# Tuning a minibinder against an ERCC4 domain-containing protein

The target is an ERCC4 domain-containing protein from a viral metagenome.

Target sequence: MTRYIKKPKRHTNGFTVIQDVQEKNPWKLIWPVEVKHLKTGDYSIKGLEDKIAIEKKSGLVELLNDLSASYRTTFERFLKRLSEVPVKCIVVDEPLSEWRVHKALKIVKKKSRGKSQLIPRTLYYWTAQIVTQYGIPVLFLDEVTREKVLKEIFRSAFEKAKELK

Starting binder: RRRRRRRDRDDDLDRLDRRWRAQKKARRKLAPAFFEKMEARLARSGKGLEDLTPEEMEEMDREYDAFMDRNLQNAMESQ

The two are predicted to dock like this:
């Protein structure tokens, strides 16, 4: 029996994705990927590194750790730098829901041996600050929607960044 | 259809704001009860929060929403 199995298309008139060397749990992408150091963000597009920056957060725990007293100032400097990239976003690999926020705060509190002062308001407030004060889009995606939305994010970012030239 | 007067629209906005604040207050009271119930259920099953699968996390999200749908109005009216 002969079955036609279509290989994933490569977007040959599109682009090669740049993935930062420090990303330990990379997304599985449909485009060619080249690994190198990025000044800003975890993902960009080859030849457009100064115009596109996509930051990956593995989930709410990682985002909350960035908001901790120990890392807040470093994270704010990162947000300022990211805000200056013409095409940018933060993609969080976890849906935003009250139960998930509860779970993430308990994990962070446990890891800090009870010292964490983070509360649910901290996450909601800073998500709003990122969007309104820094102008950085933030997406919270589940496992099912992530692949679909990321595909459109990279395509749309490529098209938009080309217009800026 | 009659156009609303400016005062009536301002009154409508004030009413919506009070409802939103009441809803927020009620959620703060209800959420810990749900969390305690779910953590106790997980503990009886020998699971910690770190052991939840993606499917179990989605189920918890649905259960939370259903819990709020059932209880939020009554909690708001009891304030």
């Amino acid at each position: 029996m002969t079955r036609y199995i279509k290989k994933p298309k490569r977007h040959t008139n599109g682009f090669t994705v740049i993935q930062d060397v420090q990303e330990k749990n990379p997304w599985k992408l449909i485009w060619p990927v080249e690994v190198k150091h990025l000044k800003t963000g975890d993902y960009s597009i080859k030849g457009l590194e100064d115009k596109i920056a996509i930051e990956k957060k593995s989930g709410l725990v990682e985002l909350l750790n960035d908001l901790s007293a120990s890392y807040r100032t470093t994270f704010e400097r990162f947000l300022k730098r990211l805000s200056e990239v013409p095409v940018k976003c933060i993609v969080v690999d976890e849906p935003l829901s009250e139960w998930r926020v509860h779970k993430a705060l308990k994990i962070v509190k446990k890891k800090s041996r009870g010292k964490s002062q983070l509360i649910p308001r901290t996450l909601y407030y800073w998500t709003a600050q990122i969007v309104t004060q820094y102008g950085i889009p933030v997406l919270f995606l589940d496992e099912v929607t992530r692949e679909k939305v990321l595909k459109e994010i990279f395509r749309s970012a490529f098209e938009k960044a080309k217009e800026l030239k | 259809r009659r156009r609303r007067r400016r005062r009536d629209r301002d009154d409508d906005l004030d009413r919506l704001d009070r409802r939103w604040r009441a809803q927020k207050k009620a959620r703060r009271k209800l959420a810990p009860a749900f969390f305690e119930k779910m953590e106790a259920r997980l503990a009886r099953s020998g699971k910690g929060l770190e052991d939840l699968t993606p499917e179990e996390m989605e189920e918890m999200d649905r259960e939370y929403d259903a819990f709020m749908d059932r209880n939020l109005q009554n909690a708001m009216e009891s304030q």

All structures and outcomes here come from computational prediction, and none has been measured in an experiment.

## 1. What happens with F to L at binder position 35, D to E at 61 and Y to F at 64?

Prediction: The variant has higher predicted affinity than the starting binder and becomes the baseline. L35 still rests against target W99 and H102 and adds K103. E61 keeps the hydrogen bond to target S97 but trades a salt bridge with R100 for packing on W99. F64, lacking a hydroxyl, loses its hydrogen bond to target E98, stays against that residue and also reaches W99.

Better packing around this tryptophan may explain the gain, although binder M38 and L49 lose contact with it, and no single mutation can be credited.

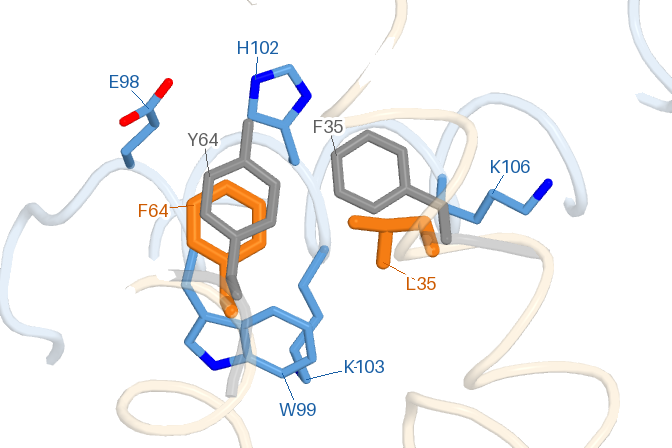
F to L at 35 and Y to F at 64, with the old binder overlaid on the new pose, old side chains gray, new ones orange, and target E98, W99, H102, K103 and K106 blue. Only one of the repeated predictions is pictured each time, with dashes for its possible hydrogen bonds; the description keeps to bonds found in a majority of the models.

## 2. What does E to Y at position 61 do?

Prediction: Predicted affinity is far lower, so the baseline stays. E61 hydrogen-bonds to target S97 and lies against W99, whereas with tyrosine the binder cannot be placed reliably. This mutation acts alone, suggesting that a bulky, neutral ring is a poor substitute for a flexible acid here.

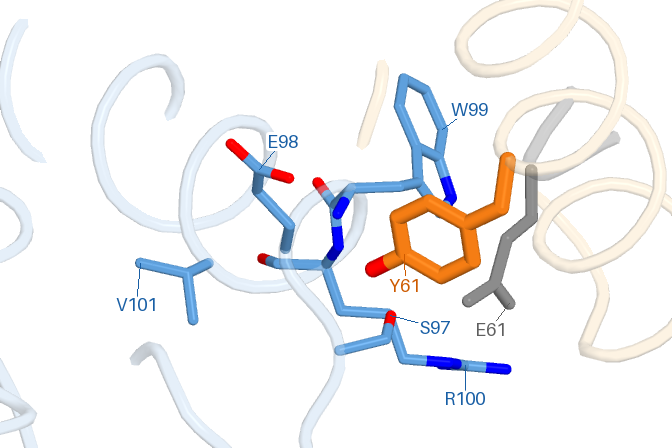
E to Y at 61, laid onto the earlier pose beside target S97, W99 and R100.

## 3. How about L to Y at position 49, E to L at 50 and E to F at 61?

Prediction: This variant is dropped, with much lower predicted affinity and no dependable bound structure. In the baseline, loop residue L49 packs against target K106 and I107, while binder E50 only grazes I107. Another ring at binder position 61 may repeat the tyrosine problem, though the loop mutations could contribute.

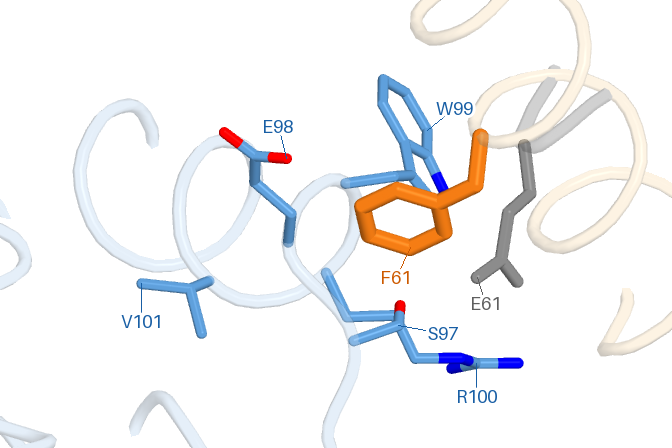
E to F at 61, superimposed on the earlier pose near target S97, W99 and R100.

## 4. What follows from L to V at position 49, E to W at 58 and E to M at 61?

Prediction: Again predicted affinity is far lower, and the baseline holds. The variant's placement is uncertain, so only the old contacts offer clues. E58 has no stable partner, valine shortens the side chain reaching target K106 and I107, and methionine removes the carboxylate near target S97. Flexibility alone may be insufficient at binder position 61.

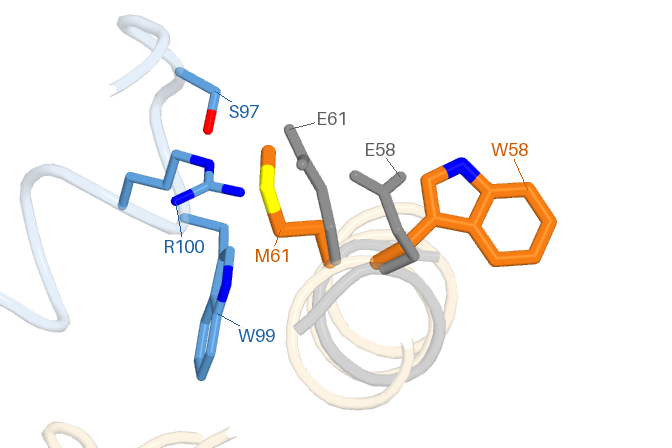
E to M at 61 and E to W at 58, laid onto the earlier pose with target S97, W99 and R100.

## 5. What is the effect of R to K at position 27, A to M at 31 and L to F at 52?

Prediction: The trio gives much lower predicted affinity and is set aside. In the baseline, R27 forms a salt bridge with target E98, A31 touches target H102, and L52 meets target W99 and K103. No trustworthy pose emerges for the variant. Lysine preserves the charge with less reach, and the two larger side chains may crowd the interface.

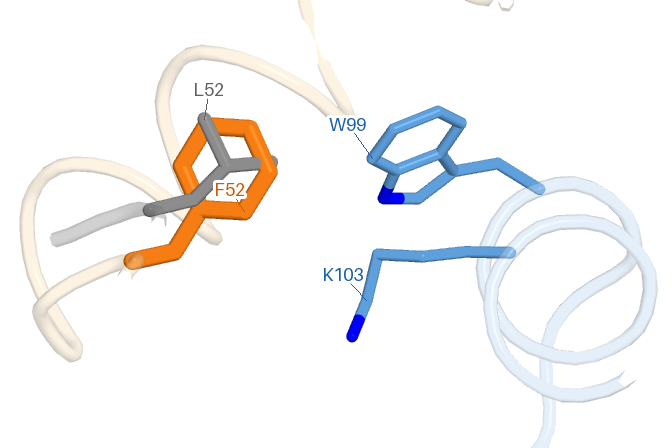
L to F at 52, beside target W99 and K103.

## 6. How does the binder respond to A to L at position 31, E to D at 39 and L to D at 49?

Prediction: Predicted affinity falls far below the baseline, which is kept. The complex is too uncertain to read. Leucine adds bulk where A31 meets target H102, and D39 shortens the acid that pairs with target K106. D49 puts a charge where leucine covers target I107, plausibly a poor match for that hydrocarbon surface.

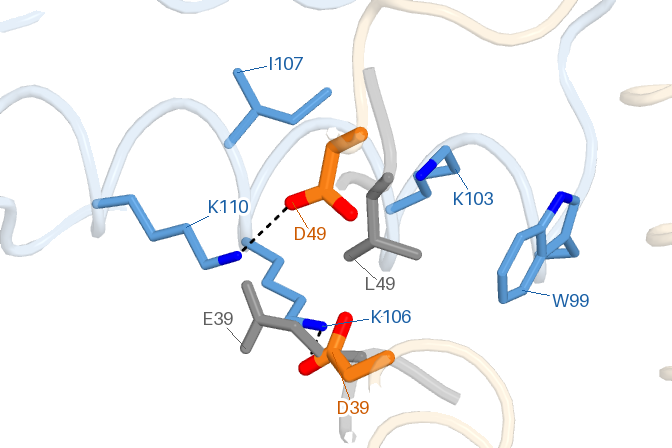
L to D at 49 and E to D at 39, with target K103, K106, I107 and K110.

## 7. What does R to P at position 3 change?

Prediction: Predicted affinity is about the same, and the mutation is not kept. Neither residue holds a contact with the target from this spot at the start of the first helix. Elsewhere, binder E36 loses its salt bridge to target K106 at no evident cost.

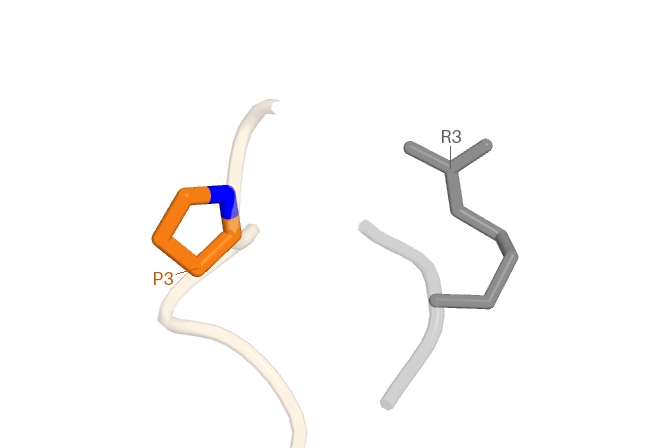
R to P at 3, with the old binder laid onto the new pose and no target residue close enough to draw.

## 8. What comes of R to T at position 4, K to E at 24 and E to D at 36?

Prediction: Predicted affinity is higher, and all three mutations join the baseline. Positions 4 and 24 have no lasting target contact before or after, and D36 preserves the salt bridge to target K106. Binder E39 gains a bridge to target K110, while binder E50 gains one to K111 and packs against I107.

Removing positive charge may suit this lysine-rich stretch of the target, but the mutations' contributions cannot be separated.

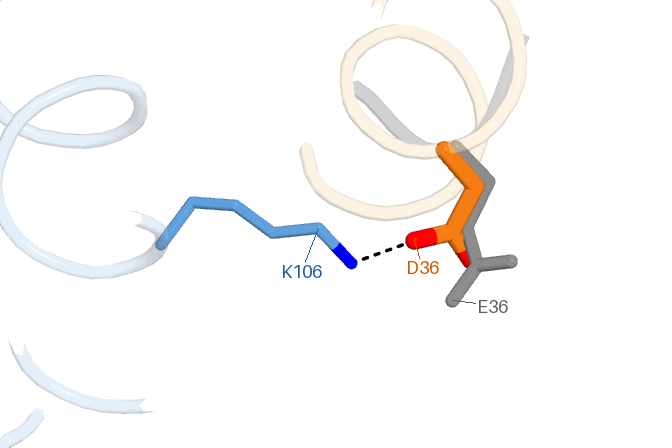
E to D at 36, next to target K106.

## 9. How does M to E at position 57 fare?

Prediction: This single mutation gives higher predicted affinity and is carried forward. From the second helix, methionine packs against target W99, R100 and K103. Glutamate keeps the R100 packing, hydrogen-bonds to W99 and forms salt bridges with both R100 and K103.

An acid serving two basic neighbours apparently outweighs the like charge of nearby target E94 and the loss of some loop contacts from binder E50 and L52.

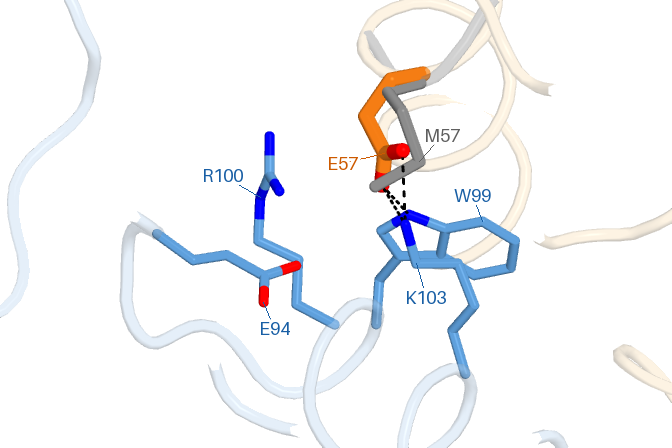
M to E at 57, among target E94, W99, R100 and K103.

## 10. What about D to Y at position 36, E to Y at 39 and F to Y at 64?

Prediction: The tyrosines leave predicted affinity far lower and are discarded. No reliable pose is found. The mutations remove both acids that pair with target K106, one of which also reaches K110, and add a hydroxyl beside target E98 and W99. Since the starting binder accommodates Y64, the lost acids seem the likelier cause.

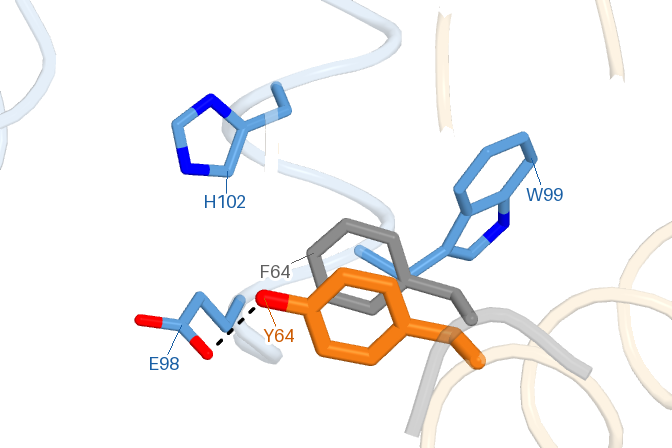
F to Y at 64, near target E98, W99 and H102.

## 11. Where do F to Y at position 34, L to V at 49 and E to D at 57 lead?

Prediction: They lead to lower predicted affinity, so the baseline stands. Y34 still meets target W99. V49 retains target K103 and I107 but loses K106, and D57 keeps its hydrogen bond and salt bridges but stops packing against target R100. The shorter side chains may fill the interface less well, even with their chemistry preserved.

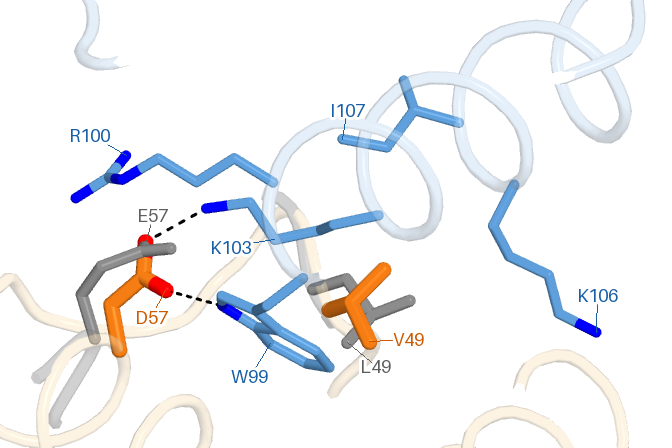
E to D at 57 and L to V at 49, with target W99, R100, K103, K106 and I107.

## 12. What happens with R to E at position 5, P to D at 32 and D to N at 65?

Prediction: Predicted affinity moves higher, making this the baseline. None of the old residues holds a target contact, and of the new ones only D32 brushes target K106. Binder R28 now reaches target P120, and binder E50 regains I107 and K111, while binder E39 loses its bridge to K106.

Replacing proline may steady the first helix, but the contacts do not clearly explain the gain.

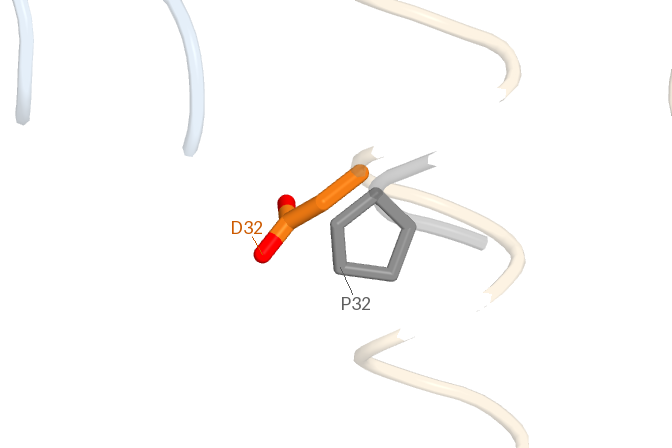
P to D at 32, with no target residue near enough to draw.

## 13. How do A to T at position 31, E to Y at 57 and M to R at 68 play out?

Prediction: Much lower predicted affinity rules this variant out, and its binding geometry is unresolved. Tyrosine cannot reproduce the salt bridges from E57 to target R100 and K103, a plausible cause. Threonine also adds a branch where A31 meets target H102, while binder M68 has only a glancing contact with target E98 to lose.

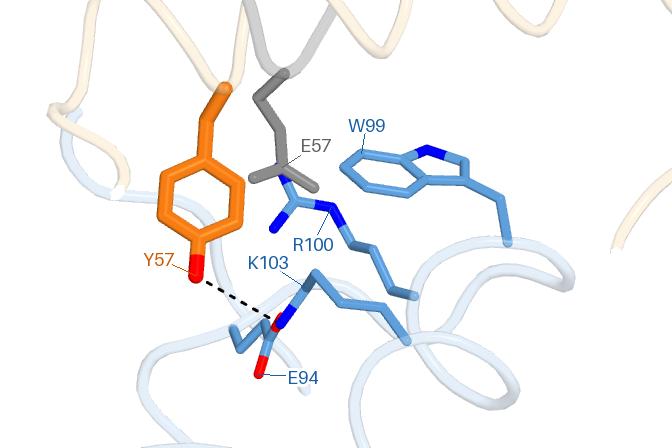
E to Y at 57, surrounded by target E94, W99, R100 and K103.

## 14. What does R to P at position 3 do on the current baseline?

Prediction: Predicted affinity is essentially unchanged, and arginine stays. Position 3 again has no persistent partner with either side chain. Binder E50 loses target I107 and K111, suggesting that those contacts are dispensable.

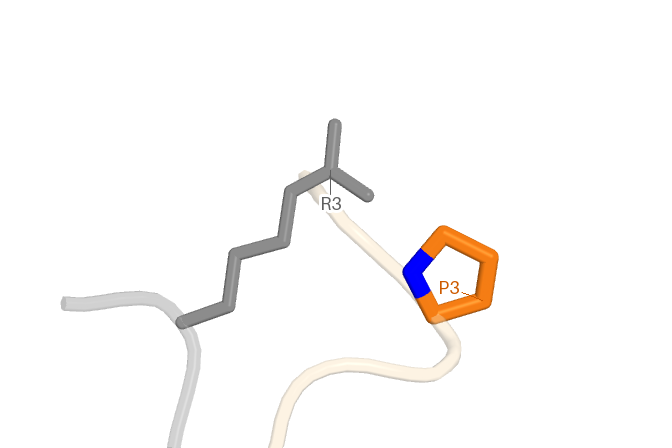
R to P at 3, with the old binder overlaid on the new pose and no target residue within drawing range.

## 15. What results from R to P at positions 2 and 3, plus D to N at 51?

Prediction: The variant roughly matches the baseline in predicted affinity and is not adopted. Neither the two positions near the chain's start nor loop position 51 engages the target steadily, before or after, which fits the neutral result.

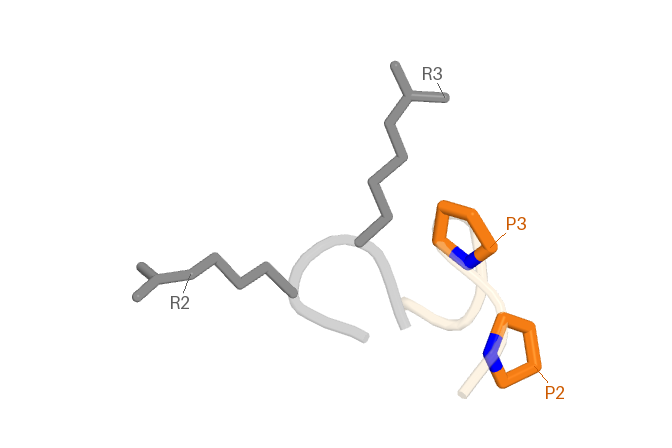
R to P at 2 and 3, with the old binder laid onto the new pose and no target residue close enough to show.

## 16. How about E to I at position 39, L to V at 42 and E to Q at 59?

Prediction: Predicted affinity holds about level, so the baseline remains. Isoleucine rests against target K106 as E39 does, suggesting that this contact needs no charge in the current design. Positions 42 and 59 still lack stable partners. Elsewhere, binder E61 gains a salt bridge to target R100 while binder E50 loses its bridge to K111.

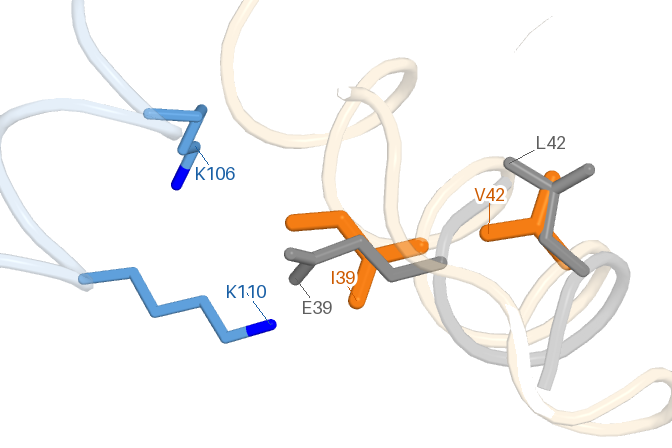
E to I at 39 and L to V at 42, with target K106 and K110.

## 17. What is the effect of R to P at positions 2 and 3, plus R to D at 7?

Prediction: There is little change in predicted affinity, and the baseline is retained. The original arginines have no steady target contacts, nor does D7. P2, however, now packs against target R72, Y125 and W126, and P3 meets target R121 and Y125, with a backbone hydrogen bond to T122. Binder E50 loses target I107 and K111. Touching an extra patch brings no net predicted benefit.

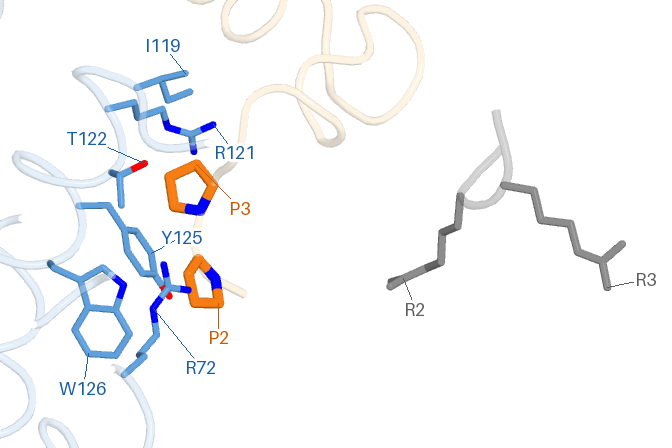
R to P at 2 and 3, with the old binder overlaid on the new pose near target R72, R121, T122, Y125 and W126.

## 18. What follows from D to S at position 32, L to H at 49 and E to D at 50?

Prediction: Predicted affinity is far lower, and the mutations are dropped. S32 loses the faint contact with target K106. H49 keeps target K103 and K106 but loses I107, while D50 only skims I107 and no longer pairs with target K111. Other variants lose E50's contacts without penalty, so replacing the hydrophobic L49 is the likelier cause, though it is not tested alone.

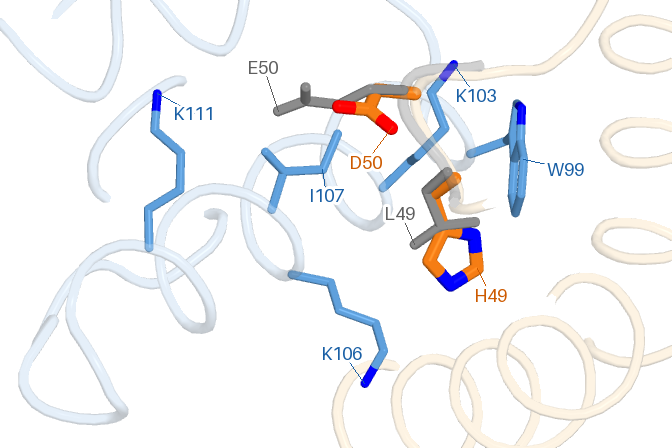
L to H at 49 and E to D at 50, beside target K103, K106, I107 and K111.

## What this target wants from a binder

The best design is variant 12, which also carries the mutations of variants 1, 8 and 9. Its predicted affinity is far higher than the starting binder's, and its interface is modelled with confidence.

Final binder: RRRTERRDRDDDLDRLDRRWRAQEKARRKLADAFLDKMEARLARSGKGLEDLTPEEEEEMEREFNAFMDRNLQNAMESQ

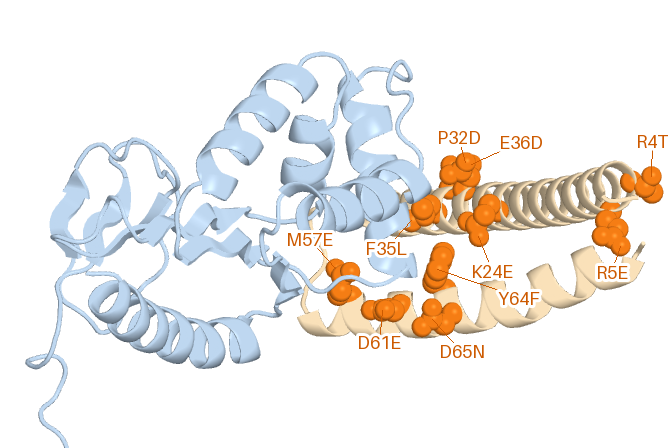
The final complex, with the target pale blue, the binder pale orange and side chains that differ from the start as orange spheres.

The predictions favor a hydrophobic cradle for target W99, built from binder F34, L35, M60 and F64. Beside it, they favor a small A31 against target H102 and a leucine at binder position 49 spanning target K103, K106 and I107. Binder R28 extends the packing to target I119 and P120.

Around this core, they favor matched polar partners. Glutamate at binder position 57, pairing with target R100 and K103, is the one gain traced to a single mutation. Binder E61 hydrogen-bonds to target S97, binder D36 pairs with target K106, and binder R27 pairs with target E98.

The clearest thing to avoid is tyrosine at binder position 61. Predicted affinity is also lower in every variant that enlarges A31, replaces L49 or removes the acid at 36, 57 or 61, although that evidence otherwise comes from combined mutations. Prolines at binder positions 2 and 3 offer no predicted advantage, even when they reach the target.